# Antibody Fv variants against L-rhamnose mutarotase

The target is L-rhamnose mutarotase from Actinomycetes.

Target sequence (residues cited without a prefix): MNQAAFHLVLKPEMGQRYEDLHSPVPPEISDQLGQAGIYNFSIFRDGDHIFGVLNYESESKIKEFLAKDVSPKWTQDIISICDYREVDSDLPLLKRLARVFRFEGA

Starting Fv (H: heavy chain, L: light chain, each numbered sequentially): VH: QVQLVQSGAEVKKPGASVKVSCKAFGYTFLISPVHWVRQAPGQGLEWVGWILPDLDKTNYAQKFQGRVTMTRDTSISTAYMELSRLRSDDTAVYYCARDGVYLPFLNIWGQGTMVTVSS VL: DIQMTQSPSSVSASVGDRVTIACRASESNDLDLNWYQQRPGKAPQLLIYAADMLHSGVPSRFSGSGSGTDFTLTINSLQPEDFATYYCQQTHKGRVTFGGGTKLEIK

This is the structural model for those sequences.
Amino acid sequence: MNQAAFHLVLKPEMGQRYEDLHSPVPPEISDQLGQAGIYNFSIFRDGDHIFGVLNYESESKIKEFLAKDVSPKWTQDIISICDYREVDSDLPLLKRLARVFRFEGA
Amino acid sequence: QVQLVQSGAEVKKPGASVKVSCKAFGYTFLISPVHWVRQAPGQGLEWVGWILPDLDKTNYAQKFQGRVTMTRDTSISTAYMELSRLRSDDTAVYYCARDGVYLPFLNIWGQGTMVTVSS
Amino acid sequence: DIQMTQSPSSVSASVGDRVTIACRASESNDLDLNWYQQRPGKAPQLLIYAADMLHSGVPSRFSGSGSGTDFTLTINSLQPEDFATYYCQQTHKGRVTFGGGTKLEIK
């Protein structure tokens, strides 16, 4: 089952900035997501809280994507508005969420 | 090139404090946590803590809570670790290392700073 | 905090040998487990990240495997430069733990 979900926290009052950075996501970033085999990637916001859910084709491609240096300006802009308020996270910036239910349908 | 350059060796007496610096080159200092890891002679690696320069946010190993202070000066891309009330078993090489941000690995290490605590 | 048990504490081996080093964590997921190589007098260097991913520039004779709580580092066809100390490392709730280390010595 190749699905992941994460939670991150934004700095105070950065919600609109986060949405602006995704309206639109630069084509080079969308291309990198595709090359990593990521699909059905949705992001939801409630105040300072961001929740992402995605599907992926390959564990090694996701690991490699996450290990890349954070050189692209867009990526640096995203990281710069995030907060490490989730000190109990297994990841420095993102908290990986456990899937407790999935319905695949027909 | 990406690198971390640390201050020189220190010799201290028991009860004193030491402050080690770690200057970052070639990457955006603010967005990556800087970790401090020490190694006593002939011993393994021991994590001391980290600082996130952007938020001046710290996380210390329980063993060092109350004796370590991590700070930074963002204008010169430099992180600091200060250890107080030194004792002989604090003698070690102290390394700084950069966090991977999305994955919790230490991918760039400073050269190490030898701190010797002796009477 | 996570407990990390690394074994063996030392290994004697010859050039060309295959060596396996084990690391056991009290809790883990694959994204948290890393391996480092430390040559005498040098800082540690990242070798393997996320349990099984080779860091840039690391020779393919190195491989990592395992999941959950049990992980291994394998070195195929040892070379002279591989005689060093190896550490596993995990992050749990923002806190870092290293294994005790494995010193790999020439036989």
């Amino acid at each position: 089952m190749n699905q992941a979900a994460f939670h991150l926290v934004l700095k105070p009052e950065m919600g609109q900035r986060y949405e602006d950075l995704h309206s639109p996501v630069p084509p080079e970033i969308s291309d990198q997501l595709g090359q990593a085999g990521i699909y059905n990637f949705s992001i939801f916001r409630d105040g300072d809280h961001i929740f992402g859910v995605l599907n992926y084709e390959s564990e090694s491609k996701i690991k490699e994507f996450l290990a890349k240096d954070v050189s692209p300006k867009w990526t640096q802009d995203i990281i710069s508005i995030c907060d490490y308020r989730e000190v109990d996270s297994d990841l420095p910036l993102l908290k990986r969420l456990a899937r407790v239910f999935r319905f695949e349908g027909a | 090139q990406v690198q971390l350059v640390q201050s020189g060796a220190e010799v201290k007496k028991p009860g004193a404090s030491v402050k080690v610096s770690c200057k970052a080159f070639g990457y955006t200092f603010l967005i990556s946590p800087v970790h401090w890891v020490r190694q006593a002679p002939g011993q393994g690696l021991e994590w001391v803590g980290w600082i996130l320069p952007d938020l001046d946010k710290t996380n210390y190993a329980q063993k060092f809570q109350g004796r370590v202070t991590m700070t930074r000066d963002t204008s010169i891309s430099t992180a600091y670790m200060e250890l107080s009330r030194l004792r002989s078993d604090d003698t070690a090489v102290y390394y700084c290392a950069r966090d991977g941000v999305y994955l919790p690995f230490l991918n760039i290490w400073g050269q190490g700073t030898m701190v010797t605590v002796s009477s | 905090d996570i407990q990390m048990t690394q074994s063996p504490s030392s290994v004697s081996a010859s050039v060309g040998d295959r060596v396996t080093i084990a690391c056991r964590a009290s809790e883990s997921n694959d994204l948290d487990l890393n391996w480092y190589q430390q040559r005498p007098g040098k800082a540690p260097q990242l070798l393997i990240y996320a349990a099984d991913m080779l860091h840039s520039g690391v020779p393919s004779r190195f491989s990592g495997s395992g999941s959950g709580t049990d992980f291994t580092l394998t070195i195929n066809s040892l070379q002279p430069e591989d005689f060093a100390t190896y550490y596993c490392q995990q992050t749990h709730k923002g806190r870092v733990t290293f294994g005790g280390g494995t010193k790999l010595e020439i036989k």

All structures and effects on binding are computed rather than measured, with each outcome reflecting how a structure prediction model rates the interface.

Step 1. H:Lys57Ile in CDR-H2 and L:Leu31Asp in CDR-L1 together rank far lower than the starting design. H:Lys57 lies against Tyr84 and hydrogen bonds to its backbone, and L:Leu31 rests on Arg96, whereas neither replacement holds a steady contact. The salt bridge from H:Asp54 to Lys11 is among the other losses. The drop cannot be assigned to either mutation alone, and the start remains the working design.

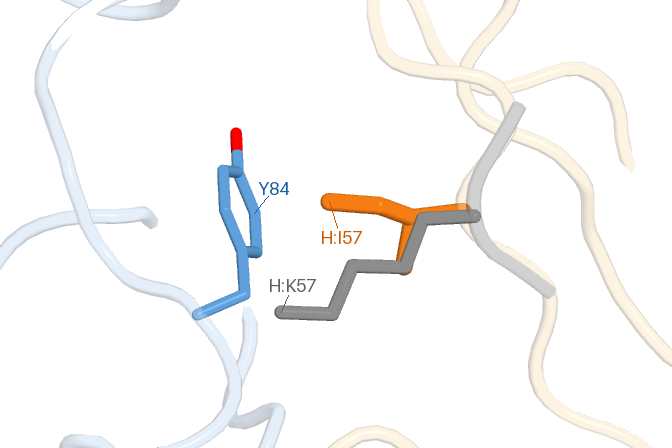
H:Lys57Ile near Tyr84, with the old binder laid onto the new pose, the old side chain in gray, the new one in orange and the target residue in blue. Only one of the repeated predictions is pictured each time, with dashes for its possible hydrogen bonds; the discussion ignores those that don't recur across predictions.

Step 2. H:Pro104Leu in CDR-H3 has a strongly negative predicted effect. The proline sits against Pro92 in a target loop, but the leucine variant cannot be placed on the target with confidence. Extra bulk may disturb the fit of CDR-H3, although there are no reliable new contacts to support that reading. Proline stays.

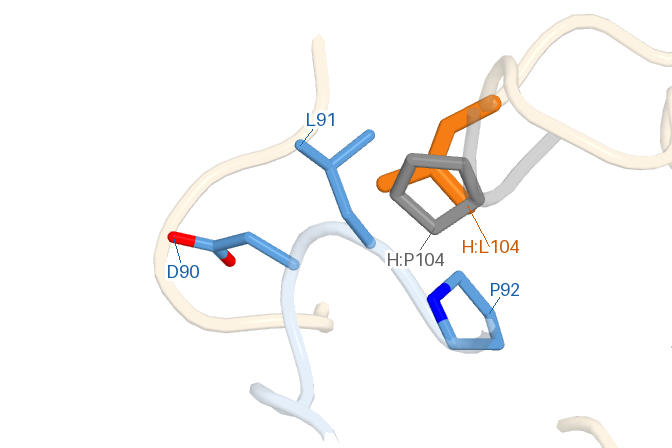
H:Pro104Leu with target residues Asp90, Leu91 and Pro92.

Step 3. With H:Thr28His in CDR-H1, the ranking is essentially unchanged. Threonine hydrogen bonds to Gln76 on a target helix, and histidine leans against the same residue instead. The exchange appears roughly even, and the mutation is not carried forward.

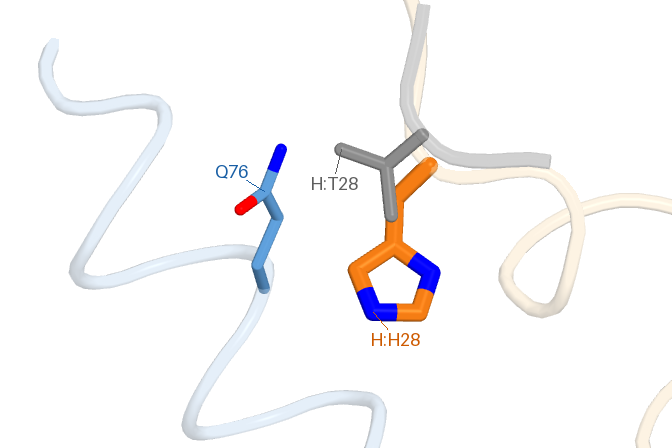
H:Thr28His beside target residue Gln76.

Step 4. L:Lys93Tyr in CDR-L3 underperforms in silico and is set aside. Both side chains touch Asp88, but the backbone hydrogen bond to Asp90 disappears with tyrosine. On the heavy chain, H:Lys57 loses its hydrogen bond to Tyr84 and H:Arg98 its salt bridge to Asp69. A flexible, positively charged side chain probably suits this acidic loop better than a neutral ring does.

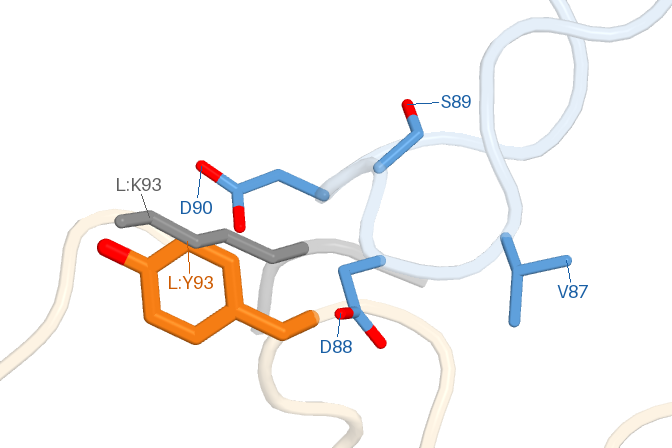
L:Lys93Tyr alongside Val87, Asp88, Ser89 and Asp90 of the target.

Step 5. H:Tyr102Ala in CDR-H3 ranks lower than the working design. Tyrosine reaches Leu66 and Leu94, while alanine retains only Leu66, and the same polar links from H:Lys57 and H:Arg98 are lost again. Removing the ring likely leaves a hydrophobic part of the target less well covered. Tyrosine is retained.

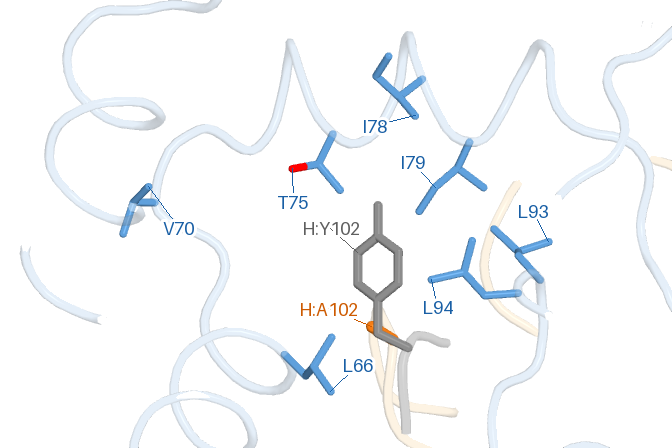
H:Tyr102Ala among target residues including Leu66, Thr75, Leu93 and Leu94.

Step 6. For L:Met53Gly in CDR-L2, the predicted effect is negative. Methionine stretches along a target helix, touching Ser60, Lys63 and Glu64, and glycine has no side chain to take its place. Even charged residues offer carbon surface for packing, and losing that packing plausibly explains the decline. The working design is unchanged.

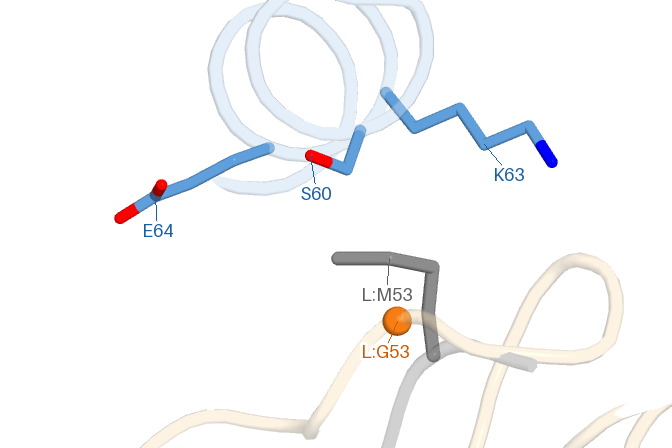
L:Met53Gly with Ser60, Lys63 and Glu64 of the target.

Step 7. H:Asp99Glu in CDR-H3 outperforms the working design in silico. Aspartate only grazes Pro92, whereas glutamate forms a salt bridge with Arg85. The charge is the same, so the added methylene probably supplies the reach needed to pair with the arginine. Elsewhere, H:Ile31 and H:Tyr102 engage Thr75 and L:Leu31 meets Leu91, while the links from H:Thr28 to Gln76, H:Asp54 to Lys11 and H:Leu55 to Asp83 are lost. This variant becomes the working design.

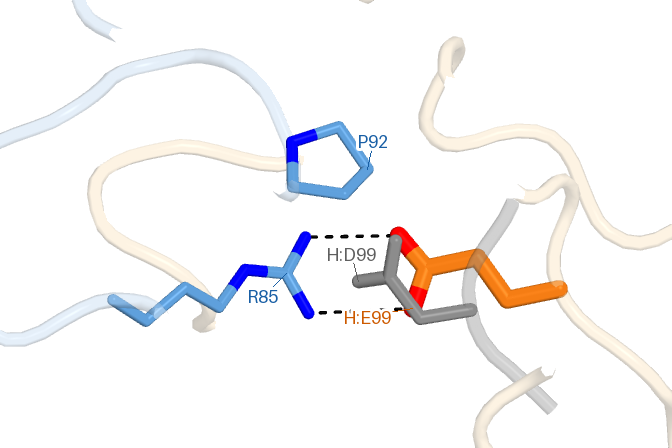
H:Asp99Glu with target residues Arg85 and Pro92.

Step 8. Combining H:Asp54Leu in CDR-H2 with L:Leu31Trp in CDR-L1 gives a positive predicted effect. Where H:Asp54 merely brushes Gln76, Ile79 and Ser80, leucine settles against that stretch of helix. Tryptophan keeps the contacts of L:Leu31 with Lys63, Leu91 and Arg96, extends to Glu59, Ile62 and Leu66, and hydrogen bonds to Glu59. CDR-H3 also gains packing against Thr75 and Lys63. Both mutations plausibly bury more surface, but this step cannot separate their contributions. Both join H:Asp99Glu in the working design.

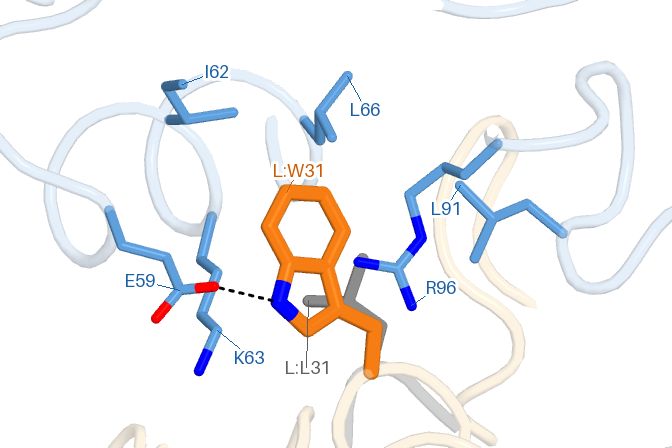
L:Leu31Trp amid target residues Glu59, Ile62, Lys63, Leu66, Leu91 and Arg96.

Step 9. The pair H:Pro104Leu and L:Trp31Asn ranks lower, and neither mutation is kept. In this background H:Leu104 touches Leu91 as well as Pro92, the proline's partner. L:Asn31, however, preserves none of the tryptophan's contacts, and nearby L:Asn29 loses a hydrogen bond to Arg96. The vacated tryptophan site is a likely cause, though the leucine, unfavorable by itself in step 2, may contribute.

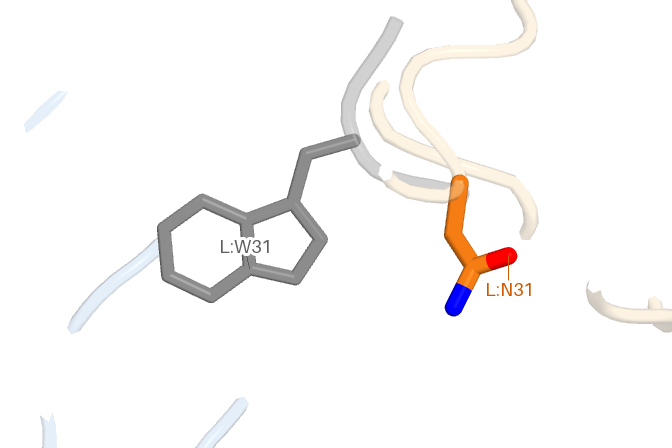
L:Trp31Asn, with the old binder laid onto the new pose and no target residue near enough to be drawn.

Step 10. H:Ile31Asp in CDR-H1 and H:Leu55Pro in CDR-H2 jointly underperform in silico. Isoleucine spans Pro72, Thr75, Gln76 and Ile79 along one helix face, of which aspartate keeps only Ile79. Proline gives up the leucine's hold on Ile79 and Tyr84, and neighboring H:Leu54 loses Gln76. Either mutation could account for the result, since each thins the nonpolar cover around Ile79. Both are discarded.

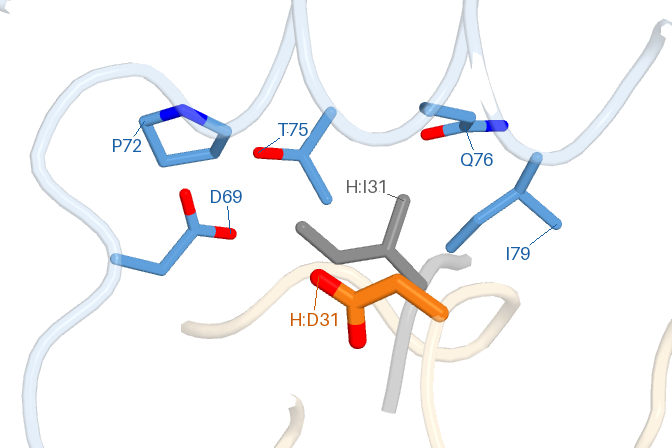
H:Ile31Asp with Asp69, Pro72, Thr75, Gln76 and Ile79 of the target.

Step 11. H:Ile31Trp ranks far below the working design and is not adopted. Tryptophan still touches Pro72, Gln76 and Ile79 but misses Thr75, while H:Thr28 parts from Pro72 and H:Leu55 from Ile79. The large ring may prevent its neighbors from seating against the helix, although these modest contact changes only partly explain so large a drop.

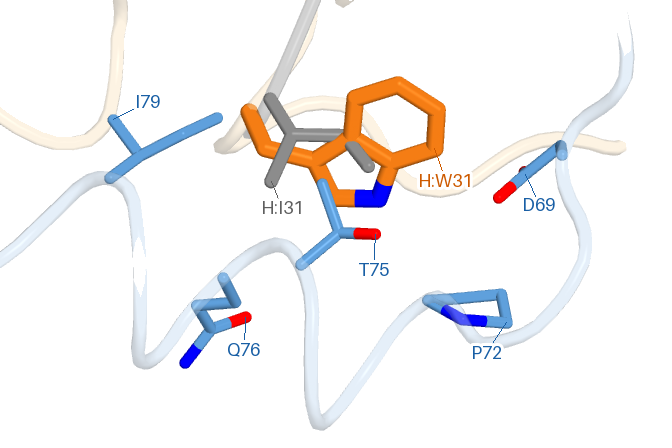
H:Ile31Trp near target residues Asp69, Pro72, Thr75, Gln76 and Ile79.

Step 12. The predicted effect of L:Ala50Asp in CDR-L2 is strongly negative. Alanine lies against Lys63 and hydrogen bonds to it through the backbone, and aspartate keeps the packing but trades that bond for a salt bridge. Meanwhile, L:Asp30 comes close to the like-charged Asp90, H:Trp50 loses Tyr84, and H:Leu55 loses Ile79 and Tyr84. The cost of burying a carboxylate and shifting the interface may outweigh both the salt bridge and new heavy-chain contacts with Glu86 and Leu94. Alanine stays.

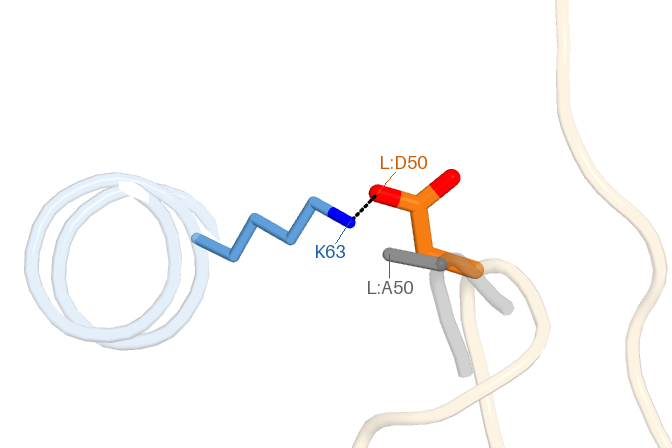
L:Ala50Asp next to target residue Lys63.

Step 13. H:Tyr102Phe in CDR-H3 is about neutral in silico. Removing the hydroxyl removes the hydrogen bond to Thr75, but the ring remains against Leu66, Thr75 and Leu93 and also meets Lys68 and Asp69. Taken with the alanine result in step 5, this suggests that the ring matters more than its hydroxyl. The working design keeps tyrosine.

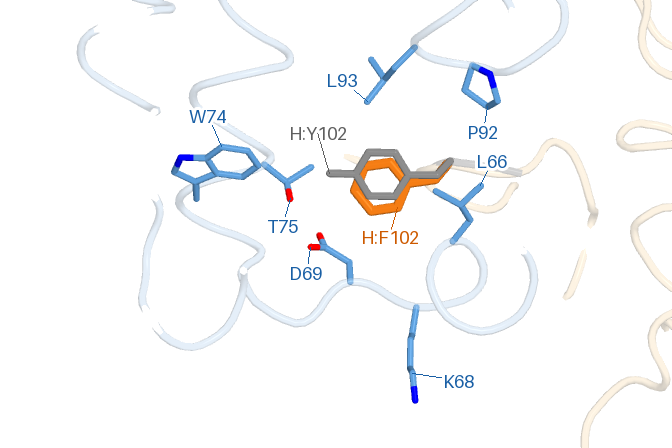
H:Tyr102Phe among target residues including Leu66, Lys68, Asp69, Thr75 and Leu93.

Step 14. L:Asp32Ser in CDR-L1 ranks about level with the working design. Both residues make only glancing contact with Asp90, which may be why removing the negative charge matters so little. New hydrogen bonds from L:His92 to Asp90 and between the backbones of L:Lys93 and Ser89 bring no clear advantage. The mutation is not kept.

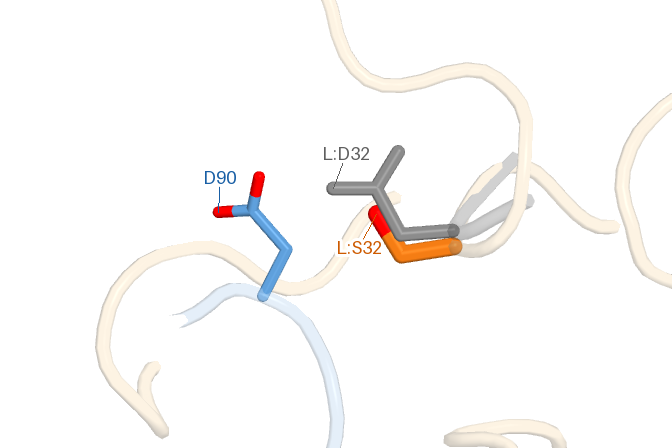
L:Asp32Ser with target residue Asp90.

Step 15. H:Pro104Ser in CDR-H3 has no appreciable predicted effect. Serine only skims Arg85 and Pro92, so the proline's firmer contact with Pro92 appears dispensable. Both variants carrying leucine here rank lower, which is consistent with a preference for a small residue, though one of them also lacks L:Trp31. Proline remains in place.

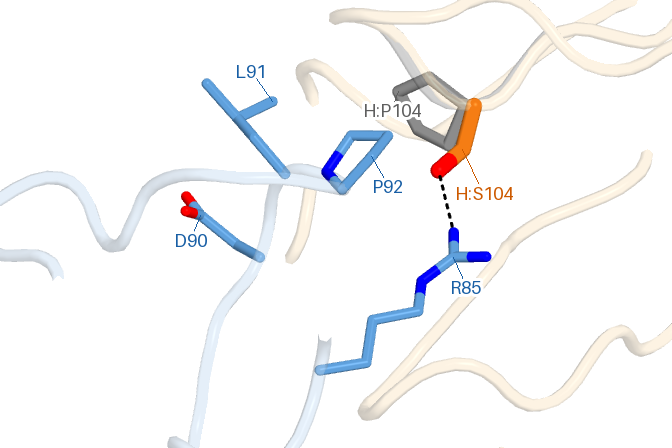
H:Pro104Ser with Arg85, Asp90, Leu91 and Pro92 of the target.

Step 16. L:Trp31Tyr in CDR-L1 underperforms in silico. Tyrosine hydrogen bonds to Arg96 as well as Glu59 and still lies against Glu59, Lys63 and Leu66, but it does not reach Ile62 or Leu91. CDR-H2 contacts with Ile79 and Tyr84 are also lost. The added hydrogen bond apparently cannot make up for the broader surface of the indole, and tryptophan is retained.

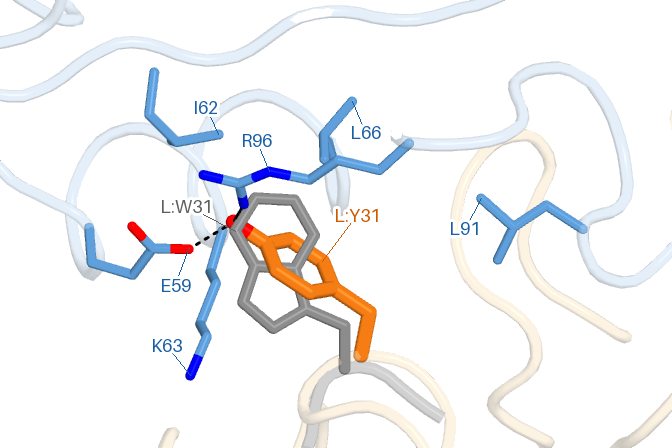
L:Trp31Tyr with target residues Glu59, Ile62, Lys63, Leu66, Leu91 and Arg96.

Step 17. With L:Trp31Val, the design ranks far lower. Valine makes no lasting contact with the target, so the tryptophan's packing and its hydrogen bond to Glu59 both vanish, along with the same CDR-H2 contacts as in step 16. Hydrophobic character alone seems insufficient when the side chain is too short to reach the surface. The mutation is dropped.

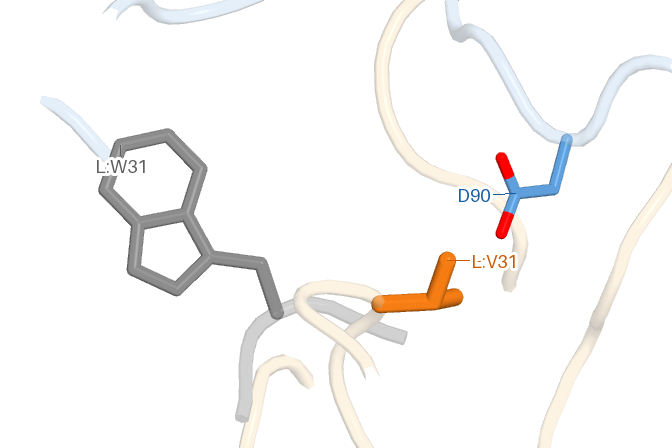
L:Trp31Val and target residue Asp90, with the old binder laid onto the new pose.

Step 18. H:Leu54His in CDR-H2 has a negative predicted effect. Leucine covers Gln76, Ile79 and Ser80, while histidine holds only Ser80. Farther away, H:Pro104 loses Pro92 and L:Asn29 its hydrogen bond to Arg96. Histidine, like the original aspartate, is polar and engages this helix less fully, which suggests that an aliphatic side chain fits better beside Ile79. Leucine stays.

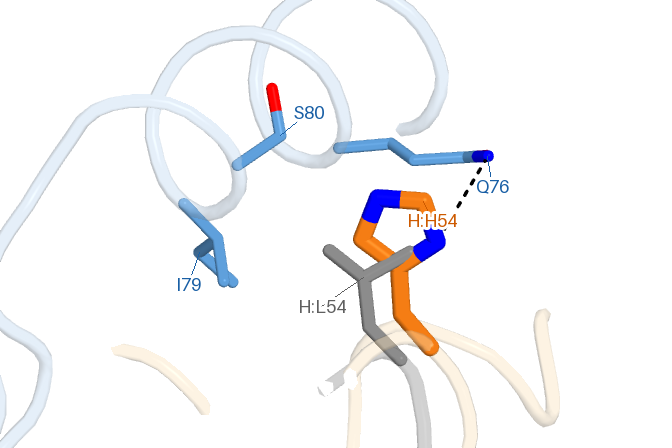
H:Leu54His beside Gln76, Ile79 and Ser80 of the target.

The highest-ranked design overall is the working design from step 8, carrying H:Asp54Leu, H:Asp99Glu and L:Leu31Trp. It ranks far higher than the start, and its interface is predicted with confidence.

Final sequence: VH: QVQLVQSGAEVKKPGASVKVSCKAFGYTFLISPVHWVRQAPGQGLEWVGWILPLLDKTNYAQKFQGRVTMTRDTSISTAYMELSRLRSDDTAVYYCAREGVYLPFLNIWGQGTMVTVSS VL: DIQMTQSPSSVSASVGDRVTIACRASESNDWDLNWYQQRPGKAPQLLIYAADMLHSGVPSRFSGSGSGTDFTLTINSLQPEDFATYYCQQTHKGRVTFGGGTKLEIK

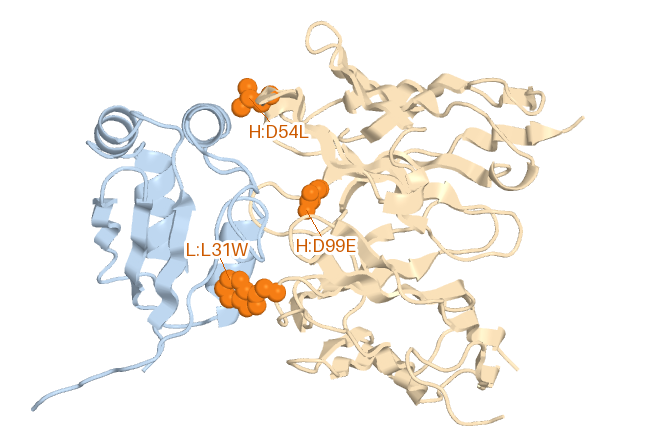
The whole final complex, with the target in pale blue, the binder in pale orange and the side chains that differ from the start as orange spheres.

Against this target, the predictions favor broad nonpolar packing on the helical stretches from Glu59 to Ala67 and from Pro72 to Ser80. On the first, they favor tryptophan at L:31, which bridges the helix to Leu91 and Arg96, a long side chain such as methionine at L:53, and a small, uncharged alanine at L:50. On the second, they favor medium-sized aliphatic residues around Ile79: isoleucine at H:31, leucine at H:54 and, less certainly, leucine at H:55. An aromatic ring at H:102, either tyrosine or phenylalanine, links the two stretches through Leu66 and Thr75.

Along the loop from Tyr84 to Asp90, the predictions favor complementary charges with enough reach, namely glutamate at H:99 for Arg85 and lysine at L:93 for Asp88. H:Lys57 pairs with Glu86 in the final model, although its contribution is never isolated. There is some latitude at H:28, L:32 and H:104, where histidine, serine and serine, respectively, change little.

The changes to avoid, by these predictions, are smaller side chains at L:31, removal of the ring at H:102 or the side chain at L:53, extra bulk at H:31 or H:104, polar residues facing Ile79, and aspartate at L:50. A new hydrogen bond or salt bridge is not enough to raise the ranking in the variants where the surrounding packing gives way.